Interviewer: The target is an Initiator Rep protein domain-containing protein from Acinetobacter.

Target sequence: MHSFSVKELDQLIENDLKEKKKSSKLLIGYKLFNDLMNDPKFYAEVTDSALSATKRKYKNLKIKITTDKYQLHFE

Starting nanobody, numbered sequentially along the chain: EVQLVESGGGLVQAGGSLRLSCAASGSDIRISHMGWYRQAPGKQRVVVASISSSGITDYSNSVKGRFTISRDNAKNTVYLQMNSLKPEDTAVYYCWLLTSSYNYYWGQGTQVTVSS

In silico complex, binder last:
Amino acid sequence: MHSFSVKELDQLIENDLKEKKKSSKLLIGYKLFNDLMNDPKFYAEVTDSALSATKRKYKNLKIKITTDKYQLHFE
Amino acid sequence: EVQLVESGGGLVQAGGSLRLSCAASGSDIRISHMGWYRQAPGKQRVVVASISSSGITDYSNSVKGRFTISRDNAKNTVYLQMNSLKPEDTAVYYCWLLTSSYNYYWGQGTQVTVSS
């Protein structure tokens, strides 16, 4: 269990909504994504969200995986 | 559709070596970032190695100096050479591919078992 958790991600998503940022995408570095995939809730939601790898979502945000290992960015 | 097929896993004694292969289809590995992650039962899923589209490699501290990632562009295949294997390297190893459009794929995995 390491530094950034799905609980912390959920808090950031909630804050983004409260600030009316209207983000549609979540950019996640590939190492961070693999860390988050250790959480059963995150794993299930991401893998169940779409039939296609290109349309995966978490909490209605489209997921894009980036080469910056630990990036987390709302767009 | 991108598909990744891993092979080369098996049973090996501690100190031994294995070479894993990952054949990709549906994406050109020359413009992709690729790598390997592993997961053992009851343990954390961990990225162990990556190779960028330009050939820059990265390794986790637990495998640095023992594992080498490489690719053969003509065969659209990525390899993981695993040397000096330890029982704690026992896991299912998954190949992964990150497209230039930021889409992430992984294969079905190949079992590596290292006996003491």
């Amino acid at each position: 269990m390491h530094s950034f958790s799905v609980k912390e991600l959920d808090q950031l998503i909630e804050n983004d909504l409260k600030e009316k940022k209207k983000s549609s995408k979540l950019l996640i570095g590939y190492k961070l994504f693999n860390d988050l995939m250790n959480d059963p809730k995150f794993y299930a939601e991401v893998t169940d969200s779409a039939l296609s790898a290109t349309k995966r979502k978490y909490k209605n945000l489209k997921i894009k995986i980036t080469t910056d290992k630990y990036q987390l960015h709302f767009e | 559709e991108v598909q990744l097929v891993e092979s080369g896993g098996g049973l090996v004694q501690a100190g031994g070596s294995l070479r894993l292969s990952c054949a990709a289809s549906g994406s050109d590995i020359r413009i992709s970032h690729m790598g390997w992650y592993r997961q053992a039962p009851g343990k954390q899923r961990v990225v162990v190695a990556s190779i960028s589209s330009s050939g820059i490699t990265d390794y986790s501290n637990s495998v640095k100096g023992r594992f080498t990632i490489s690719r053969d562009n003509a065969k659209n295949t990525v390899y993981l050479q695993m040397n000096s294997l330890k029982p704690e390297d026992t896991a299912v190893y998954y190949c992964w591919l990150l497209t230039s459009s930021y889409n992430y794929y992984w294969g079905q995995g190949t079992q590596v078992t290292v006996s003491s």

Designer: All structures and binding outcomes here are computed from modelled interfaces, not measured.

Interviewer: The first mutant has Asp58→Ile and Tyr102→Pro. The binder's Asp58, in CDR2, forms salt bridges with target Lys31 and Lys69. Its Tyr102, in CDR3, lies against target Lys64, Ile65 and Thr66, pairing backbones with Ile65. Is it predicted to bind less well than the starting design?

Designer: Yes, far weaker binding is predicted, with no reliable pose. Isoleucine cannot form salt bridges, and proline lacks the backbone NH used in strand pairing. Either could be responsible.

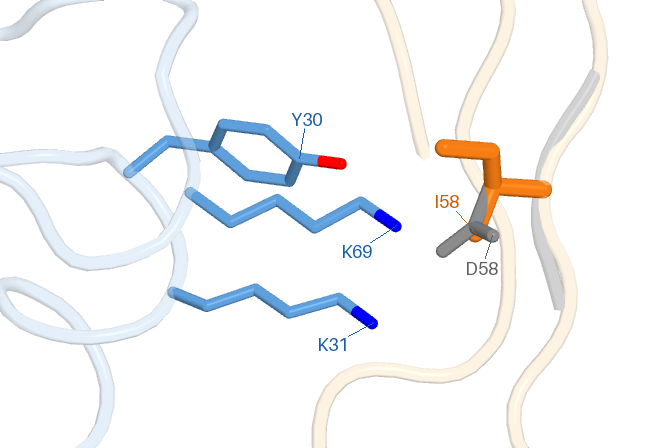
Asp58→Ile overlaid on the earlier pose near target Tyr30, Lys31 and Lys69, with the old side chain gray, the new one orange and the target blue. Here and below, any dashes link polar atoms that lie close in one sampled model; the description keeps to bonds found in a majority of the models.

Interviewer: In CDR3, Leu98 touches target Ile65, Thr66 and Thr67. Tyr104 touches target Phe33 and Ile65, and hydrogen-bonds to Asn34 and, through backbone, Arg56. Tell me what Leu98→Asp with Tyr104→Gly does to predicted affinity.

Designer: It lowers predicted affinity sharply, leaving the pose uncertain. Putting a charge beside target Ile65 and removing a ring probably both undermine hydrophobic packing.

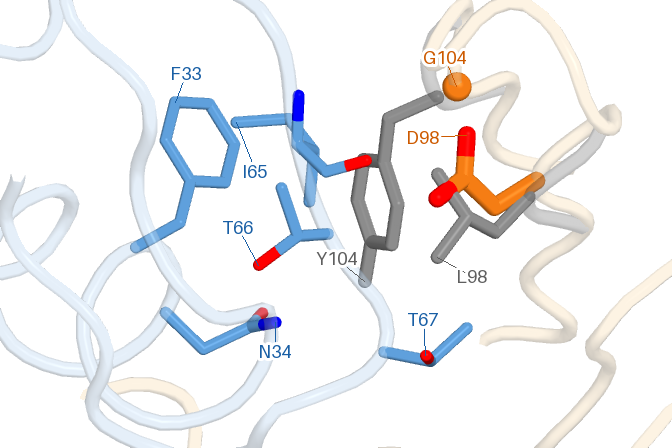
Leu98→Asp and Tyr104→Gly overlaid on the earlier pose near target Phe33, Asn34 and Ile65.

Interviewer: What's the verdict on Thr99→Asp with Tyr104→Pro? Thr99, also in CDR3, has no steady target contact, while Tyr104 rests on target Phe33 and Ile65.

Designer: Strongly unfavourable in the prediction, with no dependable placement. I suspect proline, which removes the aromatic ring and constrains the backbone, though the aspartate may contribute.

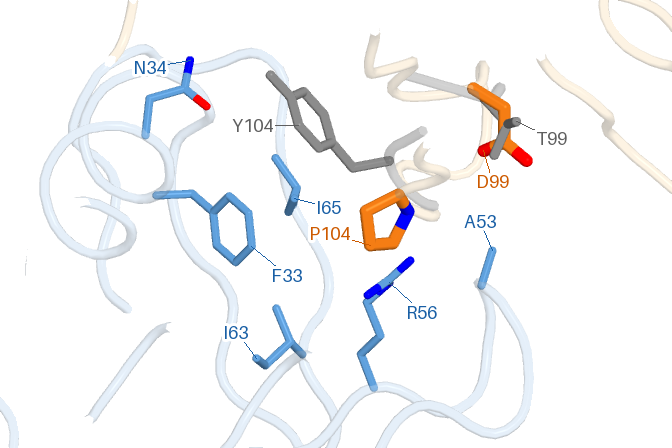
Thr99→Asp and Tyr104→Pro, with target Phe33, Arg56 and Ile65.

Interviewer: Take Trp96→Phe and Tyr102→Asn. Trp96, in CDR3, leans on target Tyr30, and Tyr102 runs along target residues 64 to 66. Is this mutant expected to bind less well?

Designer: No, better binding is predicted, and this becomes the running best. Phe96 still meets target Tyr30. Asn102 gives up target Thr66 but keeps Lys64, Ile65 and the backbone pairing, and adds a hydrogen bond to the Ile65 backbone. A small amide may suit that exposed strand edge, although the two substitutions aren't separated.

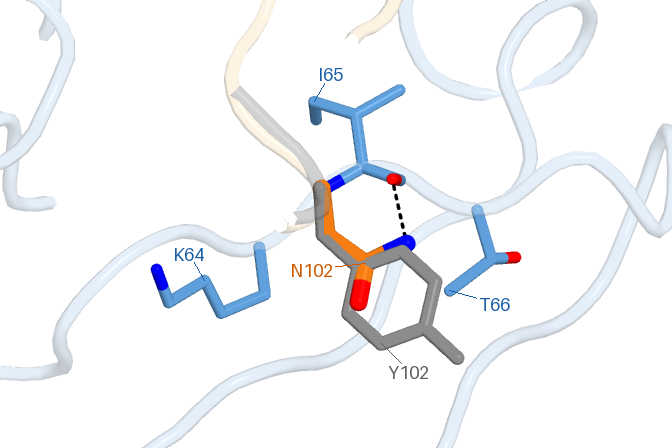
Tyr102→Asn beside target Lys64, Ile65 and Thr66.

Interviewer: Asn103, in CDR3, touches target Thr54 and hydrogen-bonds to Lys64. Tyr104 still covers target Phe33 and Ile65. Tell me what Asn103→Gln with Tyr104→Arg does to computed affinity.

Designer: Predicted affinity falls steeply, and no convincing pose emerges. Arginine brings positive charge to a hydrophobic patch near target Arg56, which seems the likelier problem. The longer amide at 103 could also matter.

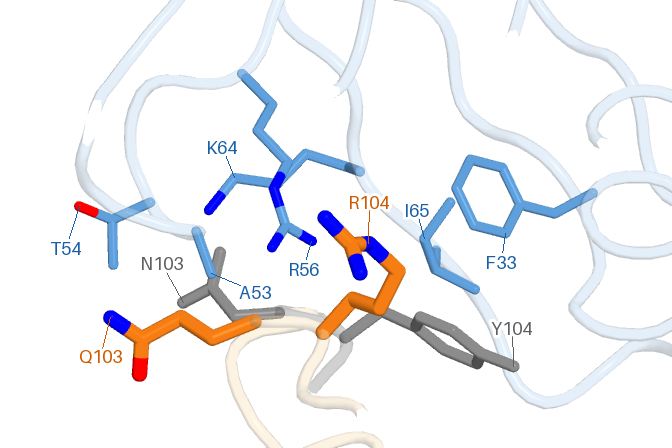
Asn103→Gln and Tyr104→Arg overlaid on the earlier pose near target Phe33, Thr54, Arg56 and Lys64.

Interviewer: What's the verdict on His33→Met with Asn103→Tyr? His33, in CDR1, contacts target Tyr30 and Thr67, and Asn103 contacts target Thr54 and Lys64.

Designer: Favourable: predicted binding improves, and both are carried into the running best. Met33 keeps the same partners. Tyr103 spreads across target Ala53, Thr54 and Lys64, and hydrogen-bonds to Lys62 instead of Lys64. That broader coverage may help, as may the flexible, nonpolar methionine.

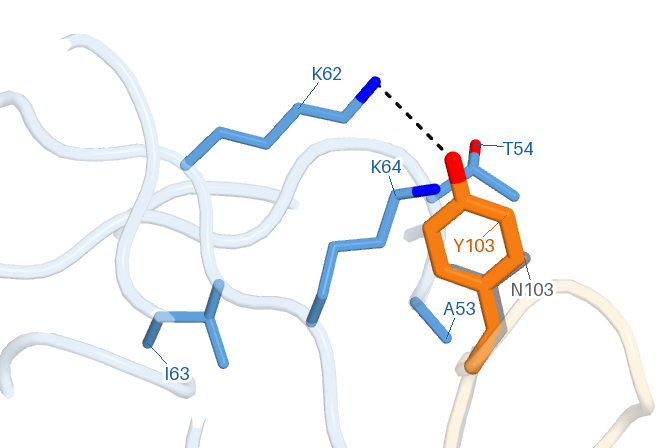
Asn103→Tyr among target Ala53, Thr54, Lys62 and Lys64.

Interviewer: Consider Asp58→Gly with Tyr103→Arg. Asp58 pairs with target Lys31 and Lys69, while Tyr103 lies by target Lys62 and Lys64. Is this mutant predicted to bind less well than the running best?

Designer: Yes, predicted binding is much weaker, and the modelled placement is unreliable. Removing an acid and adding a base both plausibly work against this lysine-rich surface.

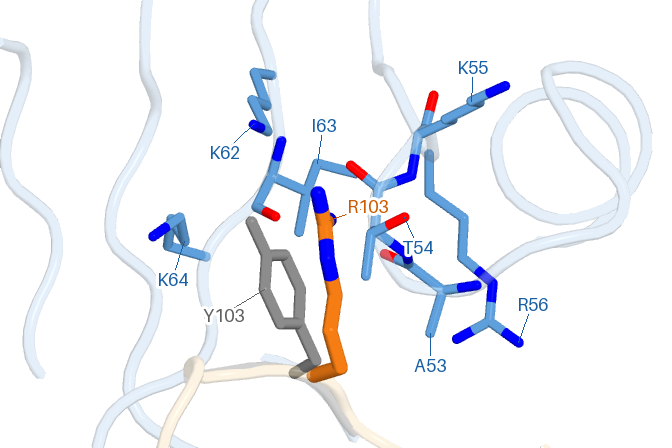
Tyr103→Arg overlaid on the earlier pose near target Thr54, Arg56, Lys62 and Lys64.

Interviewer: Ser101, in CDR3, has a backbone hydrogen bond with target Lys64, and Tyr104 sits on target Phe33 and Ile65. Tell me what Ser101→Lys with Tyr104→Gly does to modelled affinity.

Designer: It greatly lowers predicted affinity, without a trustworthy pose. Glycine again leaves the hydrophobic patch uncovered, and the new lysine may be repelled by target Lys64.

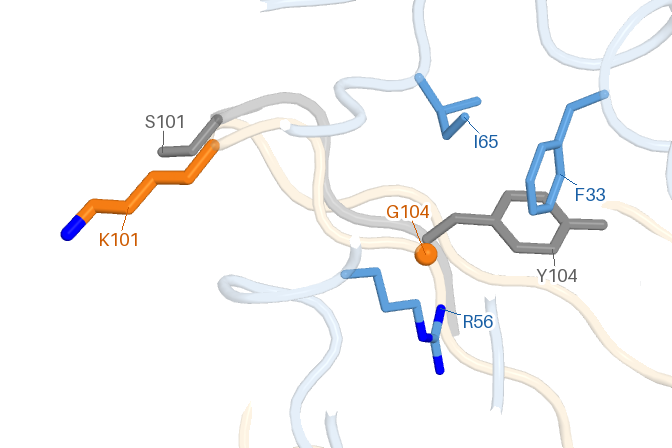
Ser101→Lys and Tyr104→Gly overlaid on the earlier pose, with target Phe33, Arg56 and Ile65.

Interviewer: What's the verdict on Leu98→Ile with Tyr104→Ile? Leu98 contacts target residues 65 to 67, and Tyr104 contacts target Phe33, Ile65 and Arg56.

Designer: Favourable, with stronger binding predicted, so this is the new running best. Ile98 trades target Thr66 and Thr67 for Tyr30 while keeping Ile65. Ile104 retains the tyrosine's contacts, including the backbone hydrogen bond to target Arg56. Elsewhere, the binder's Tyr103 gains a hydrogen bond to target Lys64, and its Trp106 loses touch with target Thr47. The branched hydrocarbons may fit more snugly together, and position 104 apparently needs no ring.

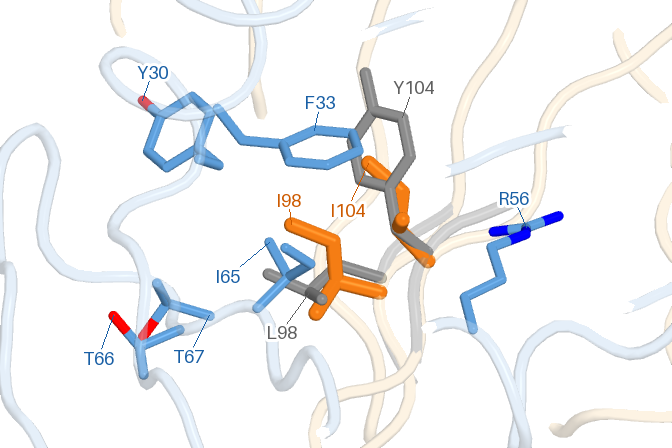
Leu98→Ile and Tyr104→Ile against target Tyr30, Phe33, Arg56 and Ile65.

Interviewer: Now Asp58→Glu and Ile104→Arg. Asp58 bridges target Lys31 and Lys69, and Ile104 nestles against target Phe33 and Ile65. Would one anticipate a drop in predicted binding?

Designer: Yes, a large loss is predicted, and the pose is in doubt. Glutamate preserves the charge, so I suspect arginine on the hydrophobic patch. Whether a longer acid alone is tolerated remains open.

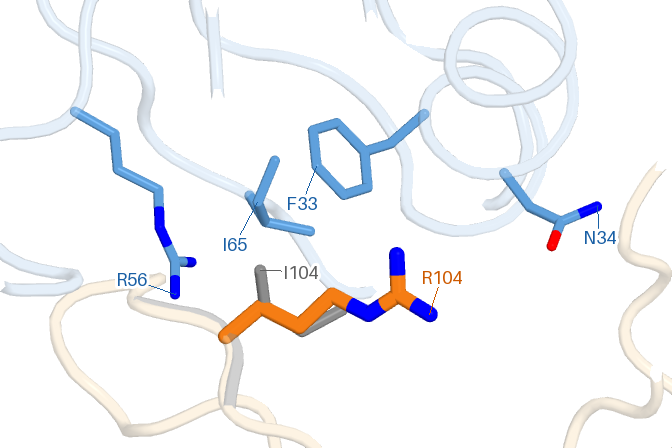
Ile104→Arg overlaid on the earlier pose near target Phe33, Asn34, Arg56 and Ile65.

Interviewer: Tell me what Asp58→Trp with Tyr103→Gln does to predicted affinity. Asp58 holds its two target lysines, while Tyr103 covers target Ala53, Thr54 and Lys64.

Designer: It lowers it heavily in the prediction, with no settled placement. Tryptophan puts neutral bulk where the salt bridges sit, and glutamine offers less packing surface than tyrosine. Both could contribute.

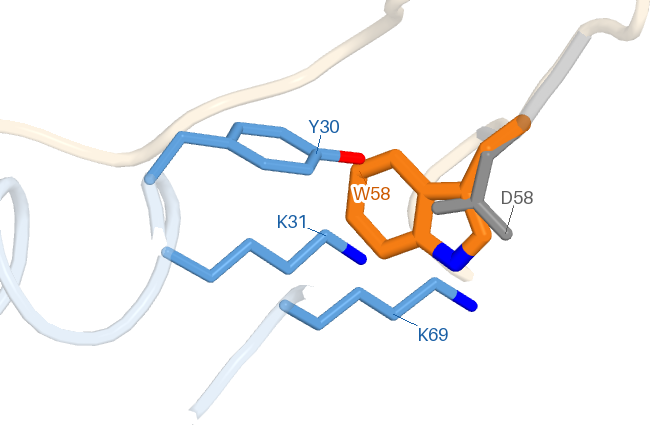
Asp58→Trp overlaid on the earlier pose near target Tyr30, Lys31 and Lys69.

Interviewer: What's the verdict on Tyr103→Leu with Ile104→Val? Tyr103 hydrogen-bonds to target Lys64, and Ile104 touches target Phe33 and Ile65.

Designer: Unfavourable, with far weaker predicted binding and an uncertain pose. Leucine has no side-chain hydrogen bond to offer, and valine, one carbon shorter than isoleucine, may underfill the patch.

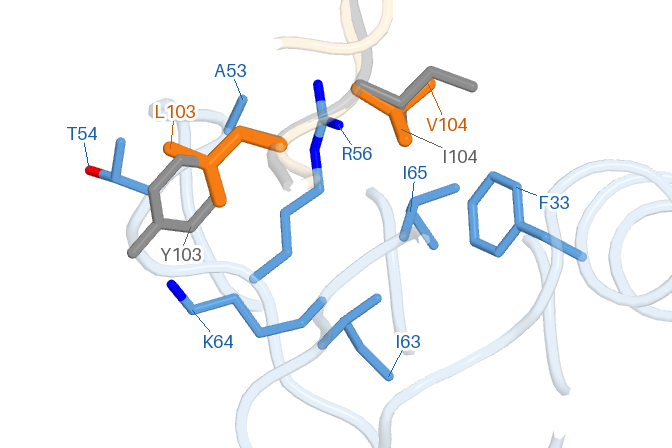
Tyr103→Leu and Ile104→Val overlaid on the earlier pose near target Phe33, Thr54, Lys64 and Ile65.

Interviewer: Suppose Ile104→Val comes with Met33→Ser. Met33 rests on target Tyr30 and Thr67, and Ile104 on target Phe33 and Ile65. Is this mutant expected to bind less well than the running best?

Designer: Yes, far weaker binding is expected, again with no credible pose. Both side chains shrink, probably loosening the packing. Valine now features in two large losses, which is suggestive, though it never appears alone.

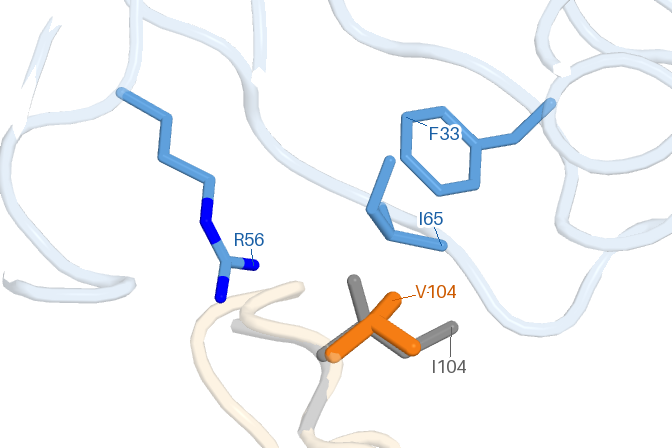
Ile104→Val overlaid on the earlier pose near target Phe33, Arg56 and Ile65.

Interviewer: Ser50, in CDR2, hydrogen-bonds to target Tyr30, and both it and Phe96 press against that residue. Tell me what Ser50→Val with Phe96→Ile does to computed affinity.

Designer: Predicted affinity drops a long way, and the complex cannot be placed with confidence. Target Tyr30 is left without the serine's hydroxyl or the aromatic neighbour, and it may depend on either.

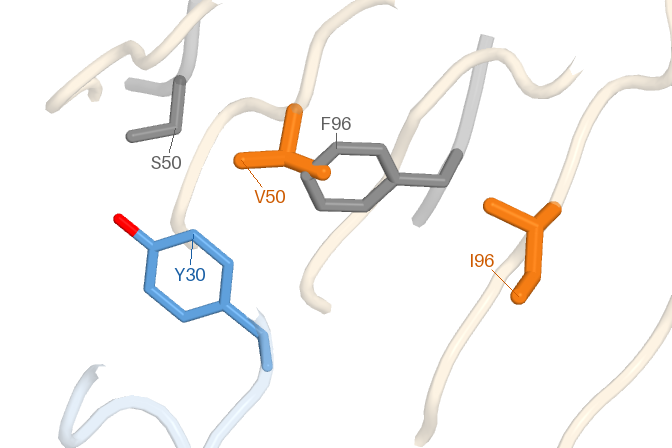
Ser50→Val and Phe96→Ile around target Tyr30.

Interviewer: What's the verdict on Ser101→Asp with Tyr103→Asp? Both existing residues hydrogen-bond to target Lys64, and Tyr103 also touches target Ala53 and Thr54.

Designer: Neutral. Predicted binding is about the same, so the running best stays. Asp101 keeps the backbone hydrogen bond. Asp103 loses target Ala53, keeps Thr54 and forms a salt bridge with Lys64. Charge attraction may make up for the lost ring.

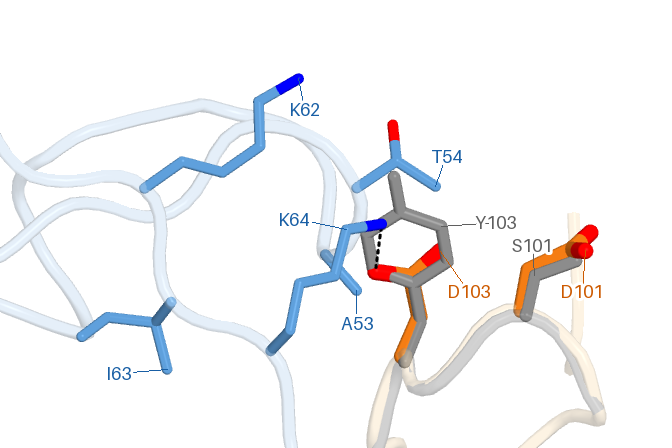
Ser101→Asp and Tyr103→Asp near target Ala53, Thr54 and Lys64.

Interviewer: Take Ile98→Asp with Tyr103→Leu. Ile98 contacts target Tyr30 and Ile65, and Tyr103 contacts target Ala53, Thr54 and Lys64. Would one anticipate a fall in modelled binding?

Designer: Yes, much weaker binding is predicted, with a doubtful pose. Burying aspartate between nonpolar surfaces is likely costly, and leucine gives target Lys64 no polar partner.

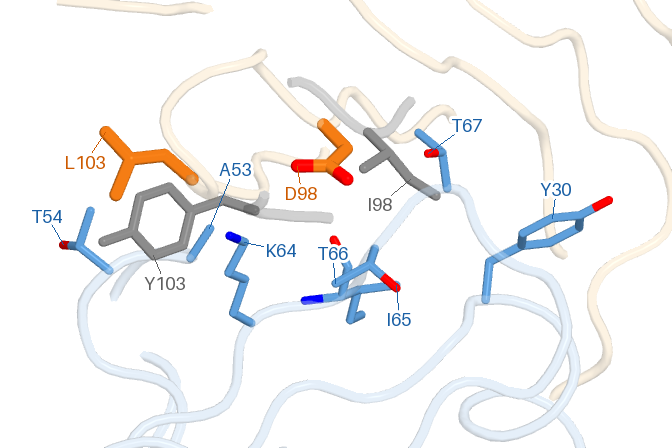
Ile98→Asp and Tyr103→Leu, with target Tyr30, Thr54, Lys64 and Ile65.

Interviewer: Which design comes out best overall?

Designer: The one carrying His33→Met, Trp96→Phe, Leu98→Ile, Tyr102→Asn, Asn103→Tyr and Tyr104→Ile. It is predicted to bind far better than the start, with a confidently modelled interface.

Its sequence is: EVQLVESGGGLVQAGGSLRLSCAASGSDIRISMMGWYRQAPGKQRVVVASISSSGITDYSNSVKGRFTISRDNAKNTVYLQMNSLKPEDTAVYYCFLITSSNYIYWGQGTQVTVSS

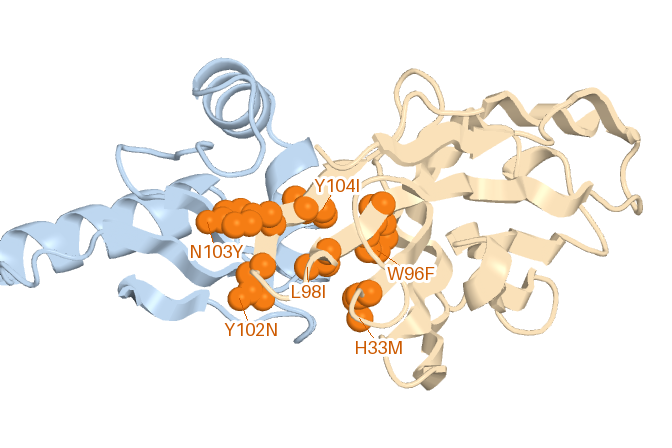
The whole final complex, with the target pale blue, the binder pale orange and the changed side chains as orange spheres.

Interviewer: What does this target want from a binder?

Designer: The predictions favour a hydrophobic centre with polar edges, though paired substitutions make each assignment an inference. Isoleucines at binder positions 98 and 104 cover target Tyr30, Phe33 and Ile65. Target Tyr30 is also surrounded by the binder's Met33, an aromatic ring at 96 and the hydroxyl of Ser50.

At the edges, they favour aspartate at 58 for target Lys31 and Lys69, asparagine at 102 to pair with the target strand at Ile65, and tyrosine or possibly aspartate at 103 for target Lys64. The binder's framework residues Gln44, Arg45, Val47 and Trp106, never varied, collectively contact target Asn34, Met37, Asn38 and Arg56.

The predictions argue against charge at 98 or 104, anything smaller than isoleucine at 104, proline at 102 or 104, losing the acid at 58, and adding positive charge near the target's lysines.